Changing an antibody Fv against an AA1-like domain-containing protein

The binder covers a patch of strands and an adjoining loop on an AA1-like domain-containing protein from Pleosporales. This surface mixes hydrophobic side chains with charged groups and exposed backbone.

Target sequence: MYLTTAILTTTLLTTLTSATIILGHANYNDGHKDTAVWIQGQDACAYTYMGHDSPCAYNGGNFVASNTFHYRIVNCDNGQPFTLQNEDGSKNAEAVLNPIDDLVHCPGGYTMGQTWVF

Starting Fv: VH: QVQLVQSGAEVKKPGSSVKVSCKASGGTSSNYLISWVRQAPGQGLEWMGWILIGWGMTNYAQKFQGRVIITADESSNTAYMELNSLKSEDTAVYYCAKFFNDKDEALGYEVLAALGIWGQGTMVTVSS VL: DIVLTQTPLSLPVSLGDQASISCRSSQSLLSSDGNTYLHWYLQKPGQSPKLLIYKVSNRFSGVPDRFSGSGSGTDFTLKISRVEAEDLGVYFCSQNTQGKRTTFGAGTKLELK

The predicted pose of the binder on its target:
């Protein structure tokens, strides 16, 4: 069970638990921006709020993603990649700088802009 | 369809500073990663640094650390490169450039590939 | 930063010749995402550089199929199957593997014999 299921479960668990987290901005018509996280391939317009400045400054960088898992963004100083941590403090991923030109247009008149991918 | 338009040529004296502008137009994104590259006459290309407009983040080549300041005005999608304490060897064409987004279907998402969009260049001449 | 070494620095050709330019990096250009961020540019006199090949072997939009790129790890090659007059100029390899910090090779001048 666990050896063969663990190989397939590890592959499936890696796929299911290794959600690609996107960090970016929600841009509003009055000019304010929210720092935002969402899961790649899911509705960016239902983003998780991370303040309006550094993601590390909001709630200590802690958030609950739409997959219900708890993460933390750390290492927000210049010259270092942001780091995504799992709930237990282990490293999930380092951010890859990956801004894209196309915006997601949301109901209610705001847009989502991707900047980093974990 | 993003286009980069730079400010005009400048003639400067040694010890002064120059500030070159680079306006991004034709797109709607506020997340521009703008790179600065210079080329002295008859010489190769030399990366100076980049700015991520919208985040206020910069990254500088070691050679220019402490002399270059890259800034941006997000409301106008304009990046600026300021080079201080100019010397004759700073005579060069200064380019801004933006990465091309590659839609990699095998990965299922876009990546920043190469500098695919270049400004027209700004000649800066430093002479006594 | 990653150093790129181009050879040759000057490549005299006749029109219709095949041309081959080498770029060697001081360390692997393979990123954790499986991509290799090695690129080729052509710069003609008085112009901005123009992207030819990105990520080793992909031709940028509008680039003729006589241009091809190959290589892996640290060793890369640009080939032009039949040189035309508009291909003359200086070719640069470039990389942006680590944090989009960019470096360039010194350039290869493709010129008539």
């Amino acid at each position: 069970m666990y050896l063969t299921t663990a190989i397939l479960t590890t592959t499936l668990l890696t796929t299911l638990t290794s959600a690609t987290i996107i960090l970016g901005h929600a841009n509003y018509n009055d000019g304010h921006k929210d720092t935002a996280v969402w899961i790649q391939g899911q509705d960016a317009c239902a983003y998780t709020y991370m303040g309006h400045d550094s993601p590390c400054a909001y709630n200590g960088g802690n958030f609950v993603a739409s997959n219900t898992f708890h993460y933390r963004i750390v290492n927000c100083d210049n010259g270092q990649p942001f780091t995504l941590q799992n709930e237990d403090g282990s490293k999930n991923a380092e951010a890859v700088l990956n801004p894209i030109d196309d915006l997601v247009h949301c109901p209610g008149g705001y847009t989502m802009g991707q900047t980093w991918v974990f | 369809q993003v286009q980069l338009v730079q400010s005009g040529a400048e003639v400067k004296k040694p010890g002064s500073s120059v500030k070159v502008s680079c306006k991004a137009s034709g797109g709607t994104s506020s997340n521009y990663l703008i790179s600065w590259v210079r080329q002295a006459p008859g010489q190769g290309l030399e990366w100076m640094g980049w700015i991520l407009i919208g985040w206020g983040m910069t990254n500088y080549a070691q050679k220019f650390q402490g002399r270059v300041i890259i800034t941006a005005d997000e409301s106008s999608n304009t990046a600026y490169m300021e080079l201080n304490s100019l010397k004759s060897e700073d005579t060069a064409v200064y380019y801004c450039a933006k990465f091309f987004n590659d839609k990699d279907e095998a990965l299922g998402y876009e990546v920043l590939a190469a500098l695919g969009i270049w400004g027209q260049g700004t000649m800066v001449t430093v002479s006594s | 930063d990653i150093v790129l070494t181009q050879t040759p620095l000057s490549l005299p050709v006749s029109l219709g010749d095949q041309a081959s330019i080498s770029c060697r990096s001081s360390q692997s250009l393979l990123s954790s995402d499986g991509n290799t961020y090695l690129h080729w540019y052509l710069q003609k006199p008085g112009q901005s550089p123009k992207l030819l090949i990105y990520k080793v072997s992909n031709r940028f939009s509008g680039v003729p199929d006589r241009f091809s790129g190959s290589g892996s790890g640290t060793d890369f090659t640009l080939k032009i199957s039949r040189v035309e007059a508009e291909d003359l100029g200086v070719y640069f390899c470039s990389q942006n593997t680590q944090g989009k910090r960019t470096t360039f090779g010194a350039g290869t001048k493709l010129e008539l014999k």

Nothing here is measured in the lab: structures and outcomes alike are computer predictions. Numbering runs sequentially along each chain. Binder residues are labeled heavy or light, and unlabeled residues belong to the target.

At the start, heavy CDR-H2 lies against the strands around H25, K33, T115 and W116, while CDR-H3 meets the loop running from L97 to D101. Each candidate is made from, and compared with, the best design so far, called the parent.

Candidate 1. The combination of heavy S30->N, heavy L33->I, heavy L52->E and heavy N101->K is computed to be unfavorable. Heavy E52 adds a hydrogen bond to W116, but puts a charge where leucine packed against L97, T115 and W116, which may be costly. Heavy K101 forms a salt bridge with D101 while heavy K98 loses its own. Heavy I33 adds packing on P99, and heavy N30 remains peripheral. The parent stays.

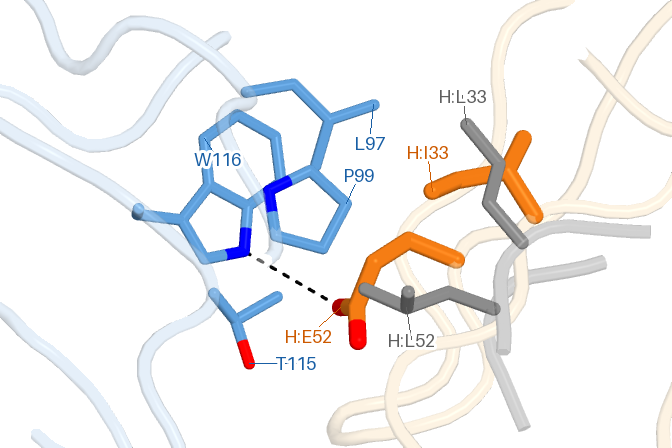
Heavy L52->E and heavy L33->I beside L97, P99, T115 and W116, with old side chains gray, new ones orange and target residues blue. Dashes in these pictures mark polar contacts in a single prediction; some don't hold up in repeat predictions, and the text doesn't count them.

Candidate 2. With heavy G54->S and heavy N101->Q, the design outperforms the parent in silico. Heavy S54 keeps the backbone hydrogen bond to K33. The longer heavy Q101 trades a bond to the P99 backbone for one to the D101 backbone, and packs on I100 and D101. CDR-H1 also gains contacts with these two residues. A closer fit to the loop may explain the gain, though neither change is tested alone. Both are carried forward.

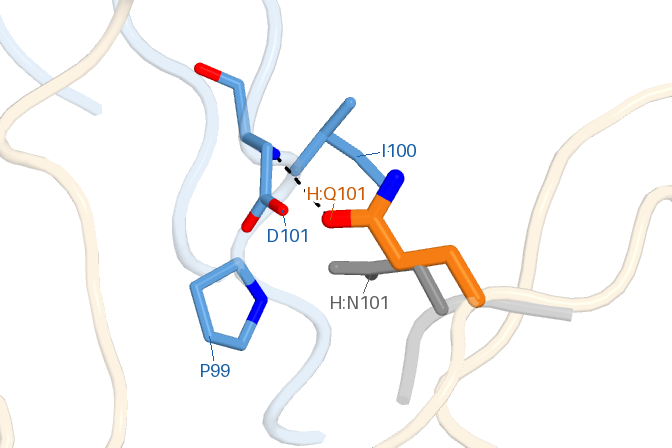
Heavy N101->Q beside P99, I100 and D101.

Candidate 3. Heavy L52->G, heavy K98->L, heavy Y109->F and heavy V111->P together are computed to be strongly unfavorable. No reliable complex is predicted, so only the old contacts offer clues. Glycine removes the side chain that lay against P99, T115 and W116, and leucine cannot replace the salt bridge from heavy K98 to D101. Either loss could matter, as could a proline reshaping CDR-H3. None is kept.

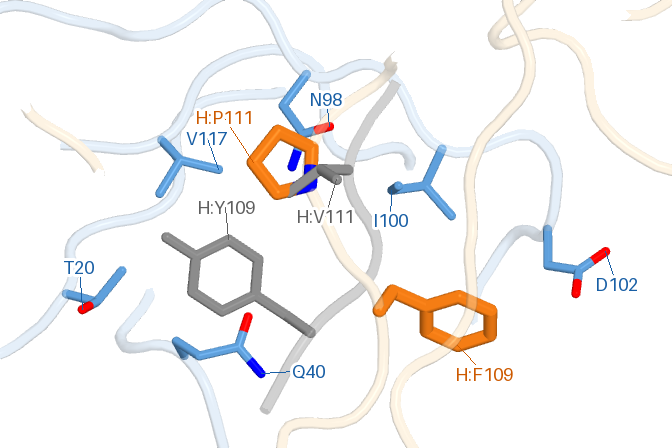
Heavy Y109->F and heavy V111->P, laid onto the parent's pose, with Q40, N98, I100 and V117.

Candidate 4. A design carrying heavy S54->V, heavy M57->L, heavy E110->S and light S31->N underperforms in silico. Heavy V54 packs on H25 and K33 but lacks the backbone bond to K33. Heavy L57 only grazes W116, where methionine packed, and heavy L52 loses W116 too. Heavy S110 preserves its backbone bond to N98, and light position 31 has no lasting contact either way. A looser CDR-H2 is the likely cost, and the parent stands.

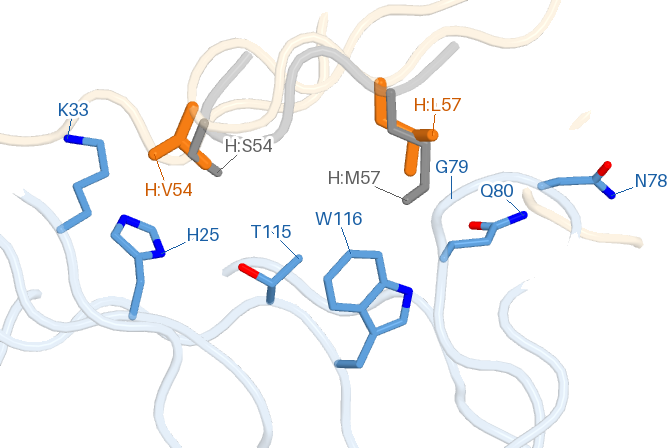
Heavy S54->V and heavy M57->L near H25, K33, T115 and W116.

Candidate 5. Combining heavy L33->K, heavy L52->I, heavy S54->R and light K100->R is computed to be highly unfavorable. The binder cannot be placed with confidence. Heavy K33 substitutes a charge for a leucine that packed on L97, and heavy R54 would bring a large positive group near the target's K33. Both are plausible liabilities, but cannot be separated from the other two changes. All are discarded.

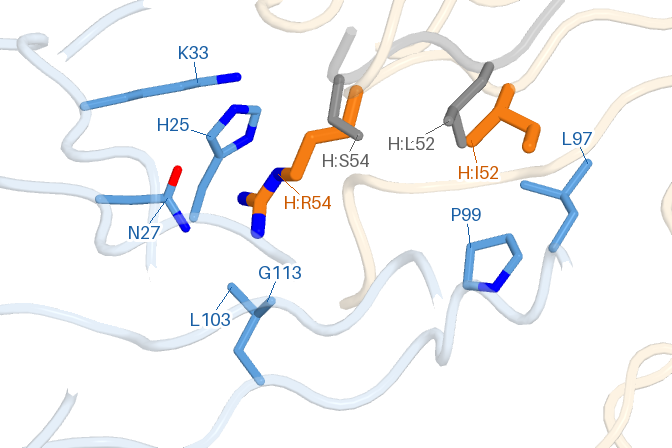
Heavy S54->R and heavy L52->I, laid onto the parent's pose, with H25, K33, L97 and P99.

Candidate 6. The single change heavy S29->F outperforms the parent in silico. Serine packed on D101 and bonded to its backbone, whereas phenylalanine makes no persistent target contact. Instead, heavy T28 and heavy N31 now pack on L103. Phenylalanine here commonly anchors CDR-H1 in the antibody core, so the benefit may come from positioning its neighbors. This candidate becomes the parent.

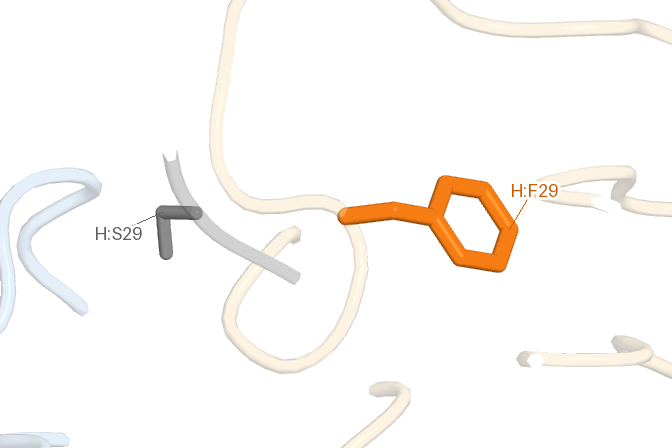
Heavy S29->F, with the old binder laid onto the new pose and no target residue near enough to draw.

Candidate 7. Heavy G56->D with heavy E110->D is computed to be neutral. Heavy position 56 stays clear of the target, and heavy D110 retains the bond to N98, which uses the binder's backbone and so need not depend on side-chain length. Heavy L52 loses packing on T115 and heavy Q101 on D101, without evident cost. The parent is retained.

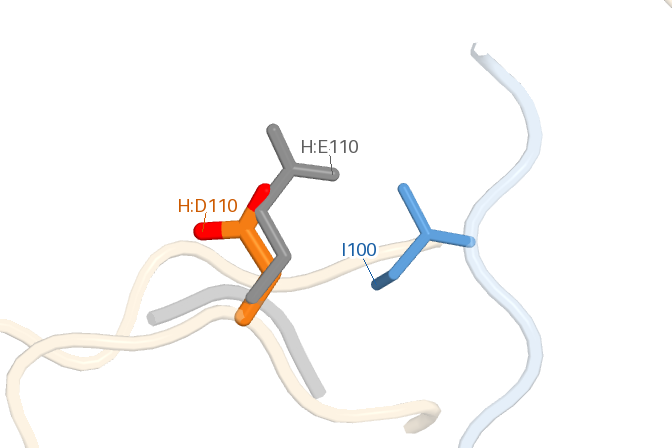
Heavy E110->D beside I100.

Candidate 8. Light K100->H performs on a par with the parent in silico. Histidine packs on L97 as lysine did and adds a hydrogen bond to its backbone. Heavy Q101 gains a bond to the P99 backbone, while heavy Y109 loses Q40 and V117. These shifts may offset one another, and the change is not adopted.

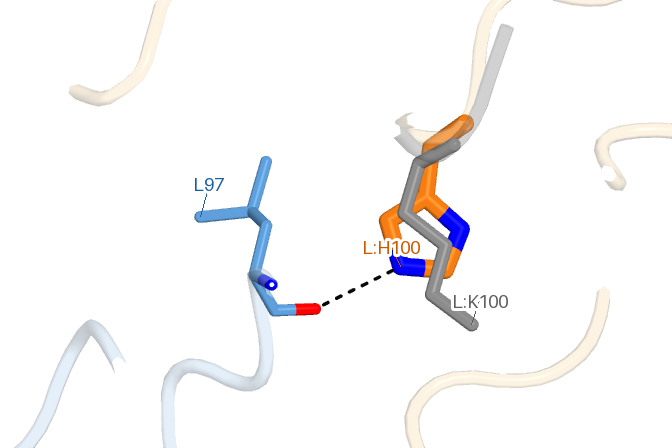
Light K100->H beside L97.

Candidate 9. Little computed difference follows from heavy L112->P and light D33->N. Proline has no backbone NH to donate, and the bond from heavy position 112 to N98 disappears. Its ring packs on N98 instead, where leucine packed on P99, apparently a fair exchange. Light N33 gives up only a marginal contact with V96. The parent is unchanged.

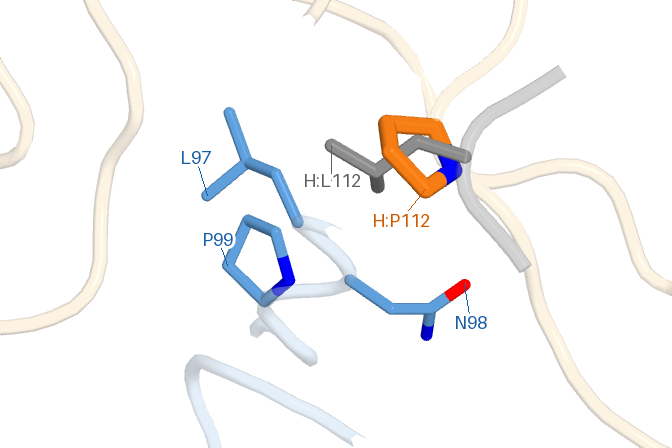
Heavy L112->P beside L97, N98 and P99.

Candidate 10. On its own, heavy W55->L underperforms in silico. Tryptophan spans L23, G24, H25, P55, T115 and W116 and hydrogen bonds to T115. Leucine reaches only H25 and K33, and heavy L52 also loses its packing on L97 and W116. The site appears to need a broad ring, since hydrophobicity alone does not suffice. Tryptophan stays.

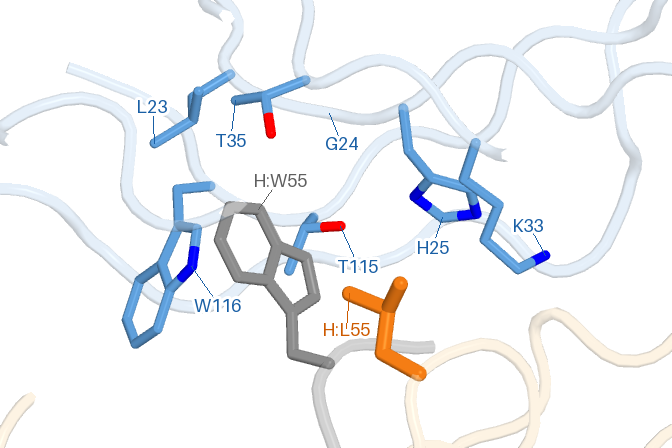
Heavy W55->L among L23, G24, H25, K33, T115 and W116.

Candidate 11. The set heavy S54->V, heavy Q101->N, heavy Y109->R and heavy E110->L is computed to be unfavorable. Heavy R109 adds a bond to Q40, heavy L110 packs on I100, and heavy N101 bonds to the backbones of P99 and D101. However, heavy V54 again lacks the bond to K33, and heavy W55 loses L23 and G24. As in candidate 4, valine may disturb CDR-H2, though it is never isolated. The set is dropped.

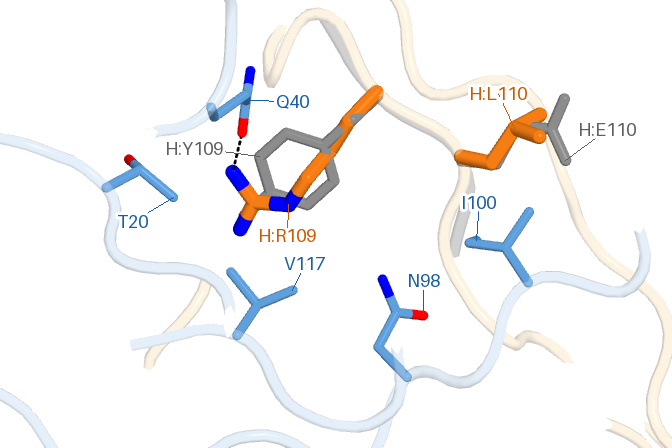
Heavy Y109->R and heavy E110->L near Q40, N98, I100 and V117.

Candidate 12. Heavy L52->V plus light G99->I roughly matches the parent in silico. Valine keeps L97 but no longer reaches P99, T115 or W116. Heavy L33 picks up P99 and light I99 packs on P81, which may compensate. A smaller hydrophobic residue is thus tolerated at heavy position 52, at least in this pairing. Neither change is kept.

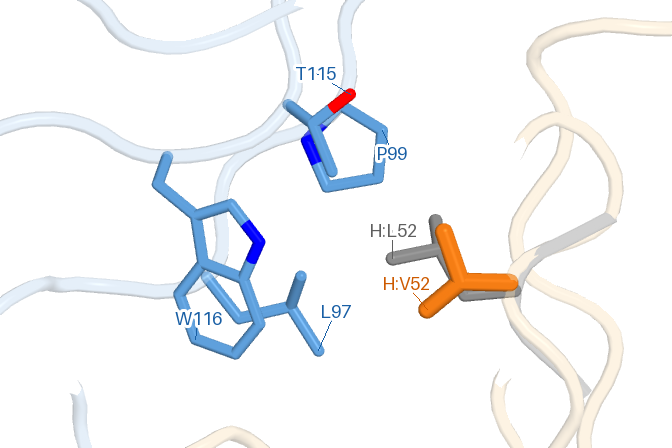
Heavy L52->V beside L97, P99, T115 and W116.

Candidate 13. Paired, heavy S54->P and heavy W55->V underperform in silico. Proline loses the backbone bond to K33, and valine retains only H25 from the broad tryptophan footprint. New CDR-H1 contacts with D101 evidently do not make up the difference. The result agrees with candidate 10, and the parent stands.

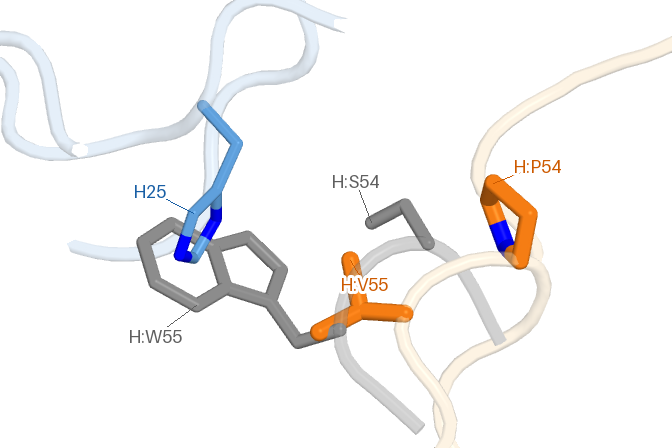
Heavy W55->V and heavy S54->P near H25, with the old binder laid onto the new pose.

Candidate 14. The computed effect of heavy L115->F is negligible. Neither side chain holds a contact with the target. Heavy Q101 gains a bond to the P99 backbone, while heavy L112 loses its bond to N98 and a little packing is lost elsewhere. The change is set aside.

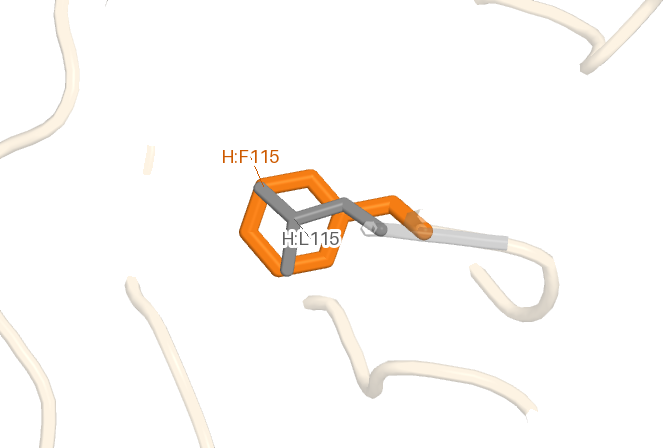
Heavy L115->F, with no target residue near enough to draw.

Candidate 15. Heavy G56->D, heavy L112->P, heavy L115->F and light K100->H together outperform the parent in silico, although each appeared earlier in a neutral candidate. Heavy P112 now packs on both N98 and P99, and light H100 bonds to the L97 backbone. Heavy Q101 bonds to the side chain of D101 instead of its backbone, heavy L33 gains P99, and heavy E110 gains I100. Heavy D56 and heavy F115 stay off the target. Small gains along the loop may add up, with no single change clearly responsible. All four are carried forward.

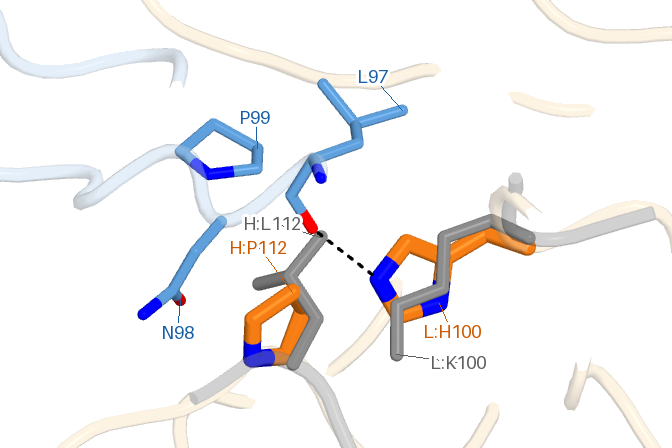
Heavy L112->P and light K100->H beside L97, N98 and P99.

Candidate 16. Heavy N31->V with heavy L52->Y is computed to be very unfavorable. Asparagine bonded to the backbones of I100 and Q114, linking loop and strand, which the valine side chain cannot do. Tyrosine bonds to T115 but loses L97 and W116, suggesting a poor fit for its bulk. The salt bridge from heavy E74 to K33 also disappears. Both changes are rejected.

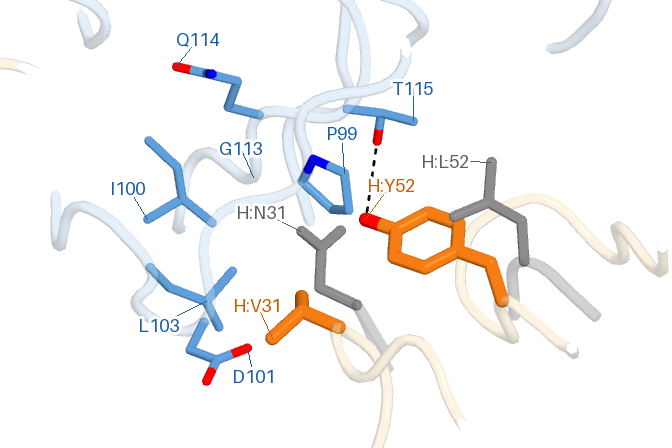
Heavy N31->V and heavy L52->Y near P99, I100, L103, Q114 and T115.

The best design is candidate 15, which far outperforms the start in silico and has a confidently predicted interface. It carries heavy S29->F, heavy G54->S, heavy G56->D, heavy N101->Q, heavy L112->P, heavy L115->F and light K100->H.

Final Fv: VH: QVQLVQSGAEVKKPGSSVKVSCKASGGTFSNYLISWVRQAPGQGLEWMGWILISWDMTNYAQKFQGRVIITADESSNTAYMELNSLKSEDTAVYYCAKFFQDKDEALGYEVPAAFGIWGQGTMVTVSS VL: DIVLTQTPLSLPVSLGDQASISCRSSQSLLSSDGNTYLHWYLQKPGQSPKLLIYKVSNRFSGVPDRFSGSGSGTDFTLKISRVEAEDLGVYFCSQNTQGHRTTFGAGTKLELK

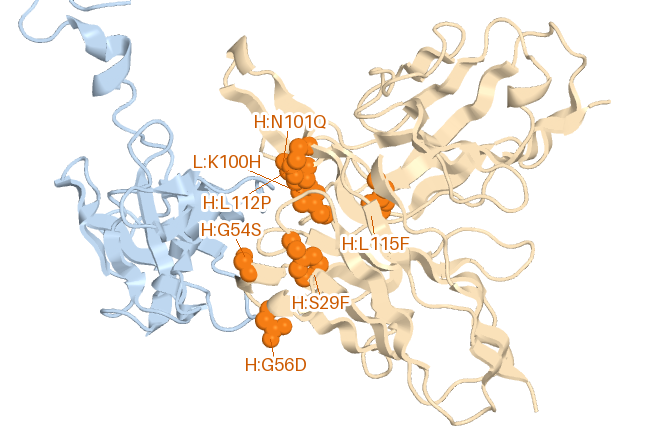
The final complex, with the target pale blue, the binder pale orange and side chains that differ from the start as orange spheres.

On the target's strands, the predictions favor tryptophan at heavy 55, covering L23 through H25, T115 and W116. Beside it they favor a medium hydrophobic residue at heavy 52 and a small one, such as serine, at heavy 54 that preserves the backbone bond to K33. Along the loop, they favor nonpolar packing on L97 and P99 from heavy L33, heavy W50 and heavy P112, with polar partners at heavy N31, heavy Q101 and light H100. Salt bridges from heavy K98 to D101 and heavy E74 to K33 complete the interface, and heavy F29 appears to help indirectly.

The clearest thing to avoid is a smaller, aliphatic side chain at heavy 55. On weaker evidence from combined changes, the predictions also disfavor glycine, glutamate, isoleucine or tyrosine at heavy 52, valine, proline or arginine at heavy 54, and loss of the polar side chains at heavy 31 and heavy 98.